# Sequential edits to a nanobody against a Clostridium DUF1657 protein

The target is a DUF1657 domain-containing protein from Clostridium.

Target sequence: MNCYEAMKRMLEIDSKMLELGKLLANAKTVDDKARYEASIDTLELEFIKLKHQLQFTELNTNNPLNL

Starting nanobody, numbered sequentially along the chain: QVQLVETGGGLVQPGGSLRLSCTASGFTLSGYTSRWVRQAPGKGLEWLSGISAYDGSITYADSVKGRFTISRDNAKNTLYLQMNSLQPDDTAVYFCAAREPVTPDNPNPIDLPSYWGQGTQVTVSS

Predicted structure:
Amino acid sequence: MNCYEAMKRMLEIDSKMLELGKLLANAKTVDDKARYEASIDTLELEFIKLKHQLQFTELNTNNPLNL
Amino acid sequence: QVQLVETGGGLVQPGGSLRLSCTASGFTLSGYTSRWVRQAPGKGLEWLSGISAYDGSITYADSVKGRFTISRDNAKNTLYLQMNSLQPDDTAVYFCAAREPVTPDNPNPIDLPSYWGQGTQVTVSS
């Protein structure tokens, strides 16, 4: 995946996270809340992976949160 | 000020067990969605399990269901992962993480604070 594709995917993830956040805030059942939260968690990990791919350090390879 | 610290990793034989601990300071863990995540050598991050900030519900990835148990002790502000029946492909760095829950006024999770520990190494080998 090249830099342009990674940045484009990160923008898609941002949009999906917003929609899931709205669904979660309005969810009425425990099952729906759990499902939306699991989806948010999975997207967060993909976002971190893409951020890491755009960086060029050994610390980024061994630490997913270069914070 | 805010910190998550994982402990309890180590070397264990196949079929063995370990319990990981993650202690939070600077914030109350039960107010956040808490999770365990791992990274095997040369691989990406794999979500394992979480406890919801909203209702305390617990979820597991299929890869660990039945072998791993997540729990939280609110008095100690500590998250746990009990790992049983460990196999060599469970070898990884294990991280705990906490994410602030969304609200109707701030619904985008990517804009909310997310805290991560430094990780603890688990090695399963004969």

All structures and binding outcomes here are computed predictions, without experimental support.

Round 1. The variant that changes proline 109 to valine, in the binder's CDR3 loop, is predicted to associate with the target about as readily as the starting design. Valine keeps a small nonpolar side chain while releasing the backbone from the proline ring, but neither design can be placed reliably on the target. The starting design remains the incumbent, the best design so far and the one on which the next edit is made.

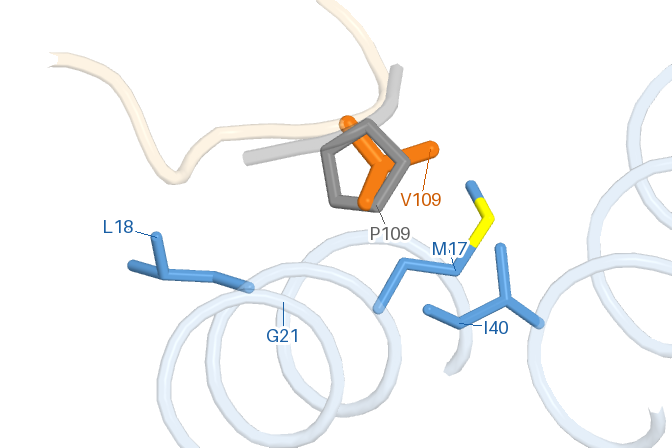
Proline 109 to valine with target Met17, Leu18, Gly21 and Ile40, showing the old side chain in gray, the new one in orange and target residues in blue. These views use one predicted model apiece and draw its polar contacts as dashes; the description keeps to bonds found in a majority of the models.

Round 2. With isoleucine 110 changed to valine in CDR3, the binder is expected to track the incumbent closely. The side chain loses one carbon and keeps its branch next to the backbone. The binding mode is uncertain before and after, and Ile110 stays.

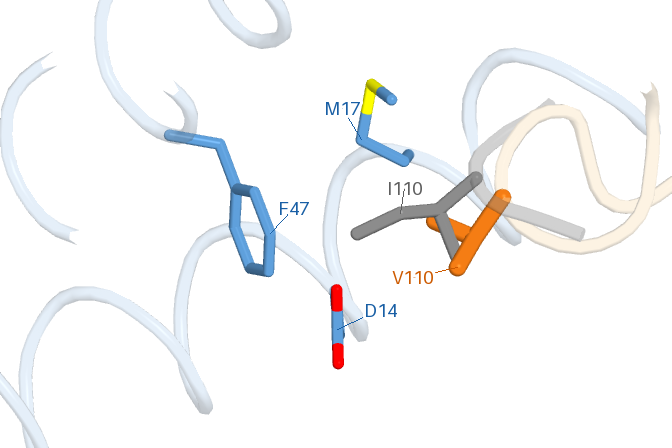
Isoleucine 110 to valine, with target Asp14, Met17 and Phe47.

Round 3. Proline 107 to valine, applied to CDR3, yields a binder modelled as roughly equivalent to the incumbent. Removing this proline should give the loop more freedom, but a well-defined complex is still lacking, and the edit is dropped.

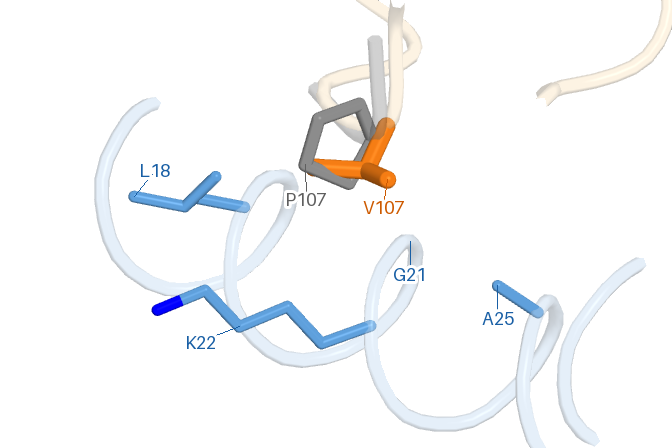
Proline 107 to valine, with target Leu18, Gly21, Lys22 and Ala25.

Round 4. Changing serine 114 to threonine, near the end of CDR3, leaves predicted affinity about the same. Threonine retains the hydroxyl and adds a methyl group. Neither version docks convincingly enough for contacts to be assigned, and Ser114 is retained.

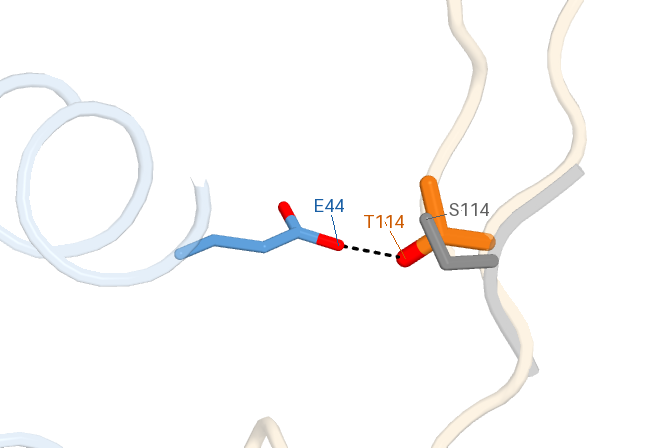
Serine 114 to threonine, with target Glu44.

Round 5. The tyrosine 54 to tryptophan variant, edited in CDR2, is predicted to associate about as readily as the incumbent. Exchanging one aromatic side chain for a larger one leaves the binder's placement unresolved, and the incumbent stands.

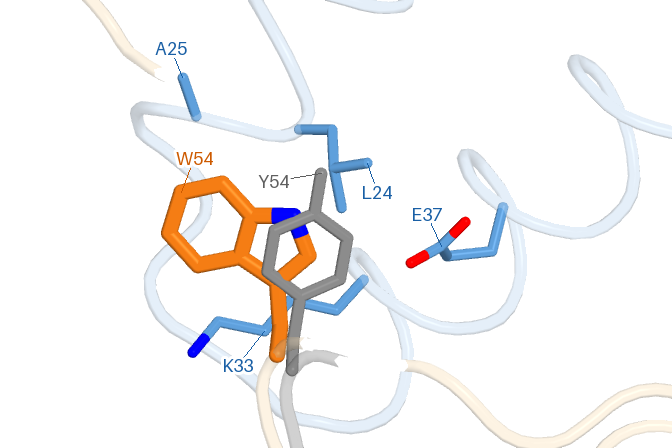
Tyrosine 54 to tryptophan, with target Leu24, Ala25, Lys33 and Glu37.

Round 6. With aspartate 55 changed to asparagine in CDR2, the binder is expected to perform much like the incumbent. The edit removes a negative charge while nearly preserving shape. Since neither design has a dependable binding mode, this says little about the value of that charge in a formed interface. Asp55 stays.

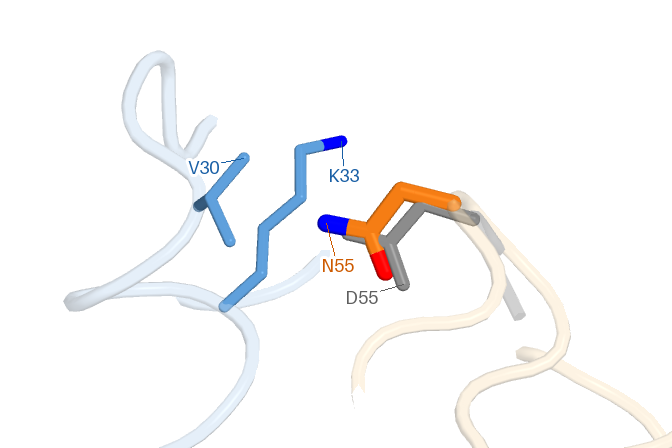
Aspartate 55 to asparagine, with target Val30 and Lys33.

Round 7. Proline 109 to methionine, applied to CDR3, yields a binder predicted to be looser than the incumbent. A long, flexible side chain may suit this position less than compact proline or valine. Both complexes are too uncertain for contacts to support that inference, and the edit is discarded.

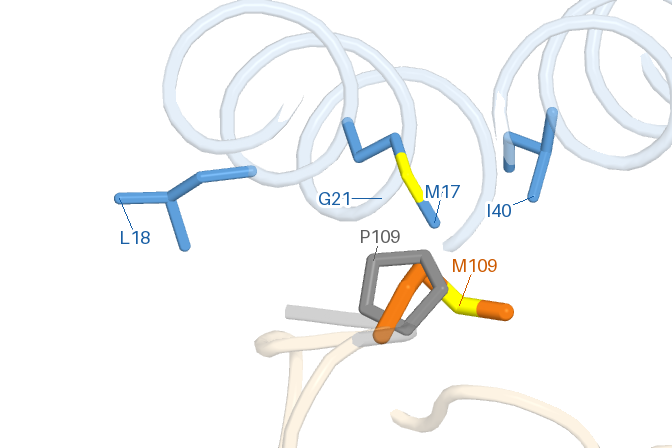
Proline 109 to methionine, with target Met17, Leu18, Gly21 and Ile40.

Round 8. Changing proline 104 to lysine in CDR3 keeps computed affinity essentially unchanged. Whereas the incumbent has no settled placement, the variant rests Lys104 against target Ala25, plausibly through the nonpolar stretch of its side chain. The contact brings no overall advantage, so Pro104 remains.

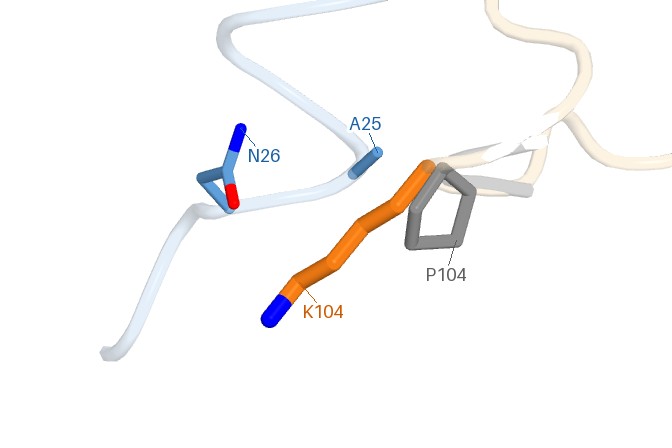
Proline 104 to lysine, with target Ala25 and Asn26.

Round 9. The valine 102 to isoleucine variant, edited in CDR3, is predicted to associate less readily than the incumbent. The extra carbon may be hard to accommodate, but neither design is positioned reliably enough to show a cause. Val102 is kept.

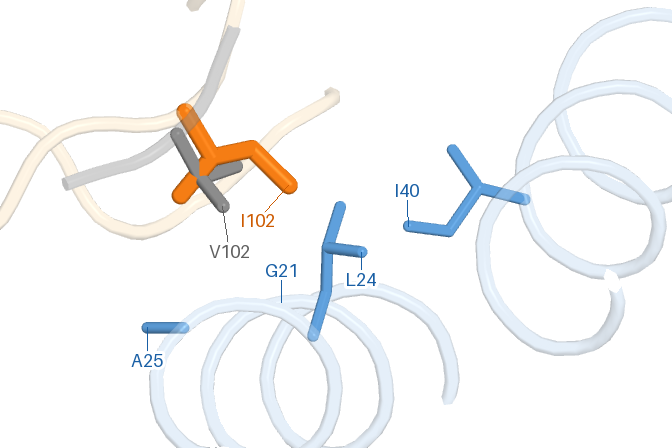
Valine 102 to isoleucine, with target Gly21, Leu24, Ala25 and Ile40.

Round 10. With tyrosine 54 changed to aspartate in CDR2, the binder is expected to outbind the incumbent. It now adopts a defined position on the target, although Asp54 itself makes no persistent contact there, so direct interactions do not explain the gain. Given that tryptophan makes no difference in round 5, the benefit may come indirectly from shedding aromatic bulk or adding negative charge. This variant becomes the incumbent.

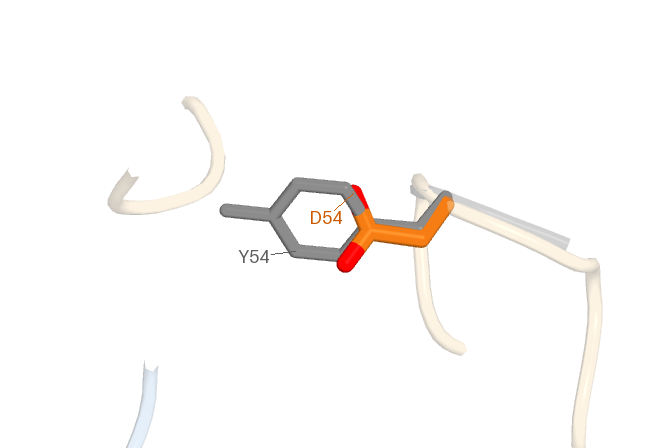
Tyrosine 54 to aspartate, with the old binder superposed on the new pose and no target residue near enough to draw.

Round 11. Isoleucine 110 to leucine, applied to CDR3, yields a binder predicted to be far tighter than the incumbent. Both side chains lie against target Asp14, Met17 and Phe47. Elsewhere, binder Val102 gains contact with target Gly21, while binder Trp47 loses a hydrogen bond to target Asp41. Leucine has the same volume as isoleucine but branches one carbon farther from the backbone, which may fit the methionine and phenylalanine surface better and let the loop settle against the helix. Leu110 is carried forward with Asp54.

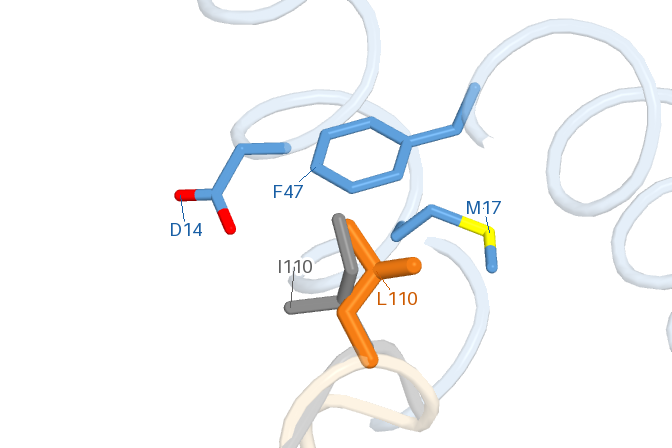
Isoleucine 110 to leucine, with target Asp14, Met17 and Phe47.

Round 12. Changing proline 109 to tryptophan in CDR3 sharply lowers predicted affinity. In the incumbent, Pro109 nestles against target Met17, Gly21 and Ile40, whereas the variant no longer docks in a dependable way. A glycine in a helix leaves a shallow hollow, which here probably accepts a proline ring but not a bulky indole. The edit is rejected.

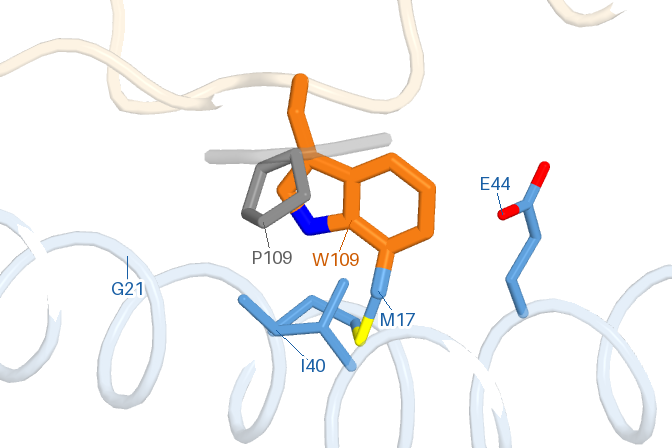
Proline 109 to tryptophan, with target Met17, Gly21, Ile40 and Glu44.

Round 13. The proline 109 to alanine variant is predicted to associate far less readily than the incumbent. Ala109 holds none of the proline's contacts with target Met17, Gly21 and Ile40, and the rest of the interface shifts. Binder Val37 now meets target Leu45, and binder Trp47 trades contact with target Ala34 for packing and a hydrogen bond with target Asp41. Binder Leu45 and Thr59 lose touch with target Asp41 and Val30, respectively. Alanine is probably too small to fill the hollow or too flexible to hold the loop's shape, and Pro109 stays.

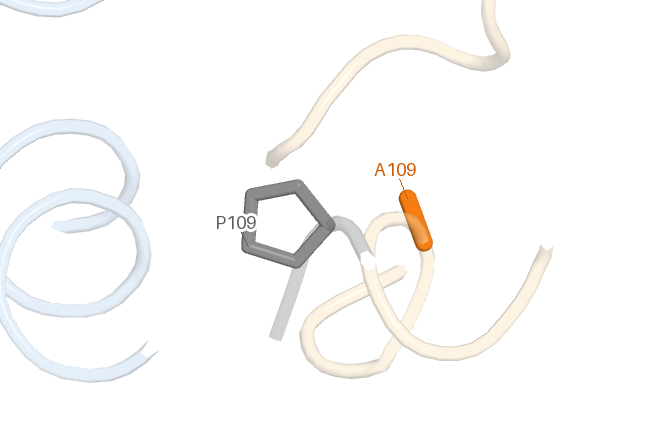
Proline 109 to alanine, with the old binder superposed on the new pose and no target residue near enough to draw.

Round 14. With arginine 99 changed to threonine in CDR3, the binder is expected to underperform the incumbent by a wide margin. Arg99 forms salt bridges with target Glu37, Asp41 and Glu44 and leans on target Ile40. Short, neutral threonine offers neither the reach nor the charge to engage this acidic cluster, which likely explains why the variant has no reliable placement. Arg99 is retained.

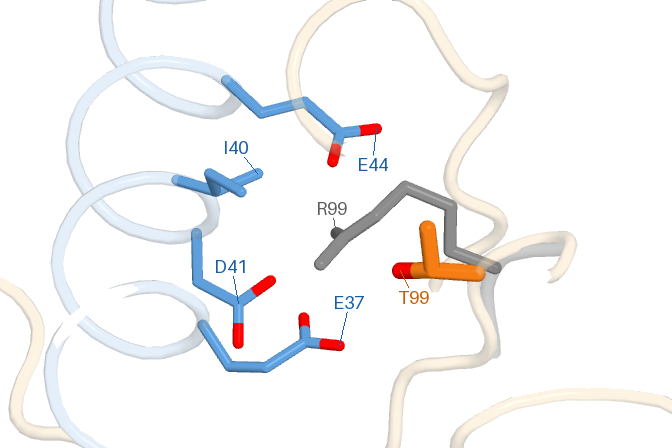
Arginine 99 to threonine, with the variant superposed on the earlier design's pose beside target Glu37, Ile40, Asp41 and Glu44.

Round 15. Serine 34 to threonine, applied to CDR1, yields a binder modelled as tighter than the incumbent. Neither residue touches the target consistently, so the contacts leave the gain unexplained. The added methyl may steady the nanobody locally, perhaps helping to position its neighbor Arg35. Thr34 joins Asp54 and Leu110 in the incumbent.

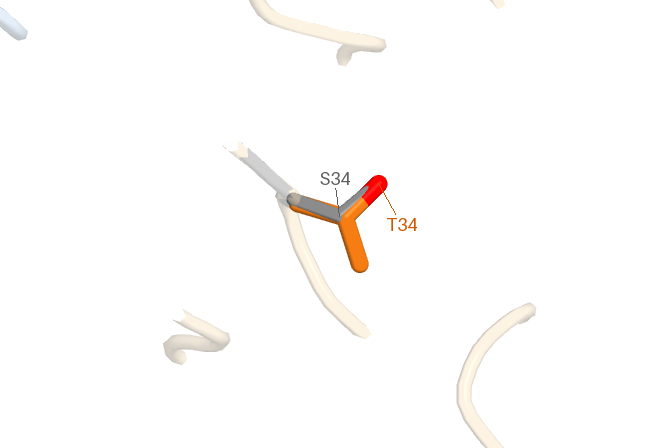
Serine 34 to threonine, with no target residue near enough to draw.

Round 16. Changing proline 107 to alanine in CDR3 lowers predicted affinity. Pro107 sits against target Leu18, whereas Ala107 contacts target Lys22 instead. The loss may reflect poorer nonpolar packing or a more mobile loop. Valine is neutral here in round 3, but it is larger than alanine and is tested in a design without a defined interface. Pro107 is kept.

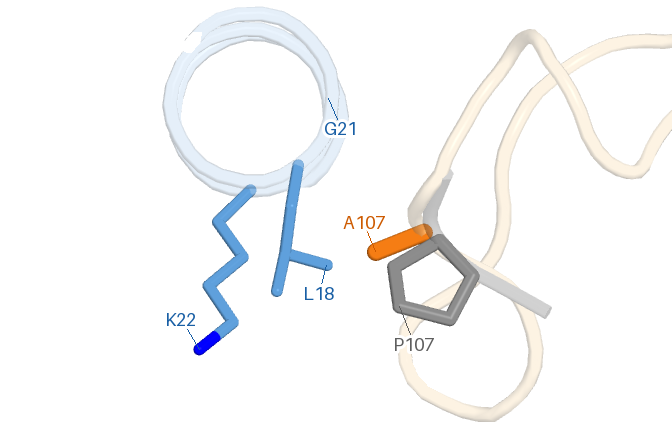
Proline 107 to alanine, with target Leu18, Gly21 and Lys22.

The best design overall is the incumbent from round 15, which is predicted to bind far better than the start and has a confidently modelled interface. It combines serine 34 to threonine, tyrosine 54 to aspartate and isoleucine 110 to leucine.

Final sequence: QVQLVETGGGLVQPGGSLRLSCTASGFTLSGYTTRWVRQAPGKGLEWLSGISADDGSITYADSVKGRFTISRDNAKNTLYLQMNSLQPDDTAVYFCAAREPVTPDNPNPLDLPSYWGQGTQVTVSS

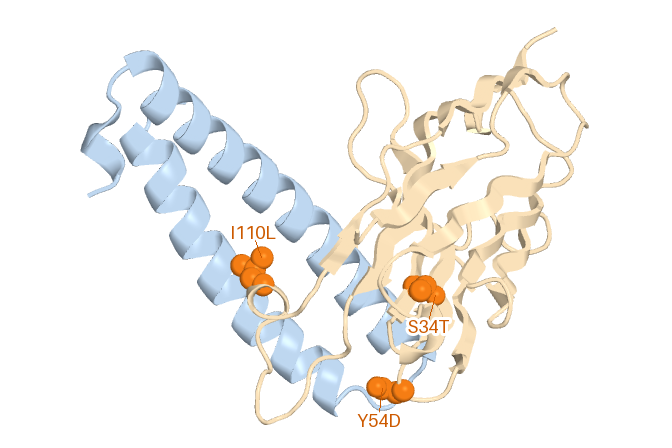
The whole final complex, with the target in pale blue, the binder in pale orange and the edited side chains Thr34, Asp54 and Leu110 as orange spheres.

Against this helical target, the predictions favor closely fitted nonpolar side chains in CDR3. Binder Leu110 covers target Asp14, Met17 and Phe47, where leucine is strongly preferred to isoleucine, and the compact ring of binder Pro109 suits target Met17, Gly21 and Ile40. Binder Pro107 on target Leu18 and binder Val102 on target Gly21, Leu24 and Ala25 extend this patch. Within it, binder Asn108 hydrogen-bonds to target Asp14 and lies against target Met17 and Leu18.

They also favor positive charge and hydrogen-bond donors facing the target's acidic Glu37, Asp41 and Glu44. Binder Arg99 pairs with all three. The binder's Arg35 and Trp47 add a salt bridge and a hydrogen bond, respectively, to target Asp41, and its Ser114 and Trp116 hydrogen-bond to target Glu44. Framework Leu45, Trp47 and Trp116 pack along the same target helix, while in CDR2, Asp55 pairs with target Lys33 and Thr59 meets target Val30 and Ala34. Of this group, only Arg99 is tested in a defined complex, so the roles of the others rest on modelled contacts alone.

Away from direct contact, the predictions prefer aspartate at binder position 54 and threonine at 34. They argue against losing the long, charged side chain at 99, placing methionine, tryptophan or alanine at 109, trimming Pro107 to alanine and, on less certain structural grounds, enlarging Val102.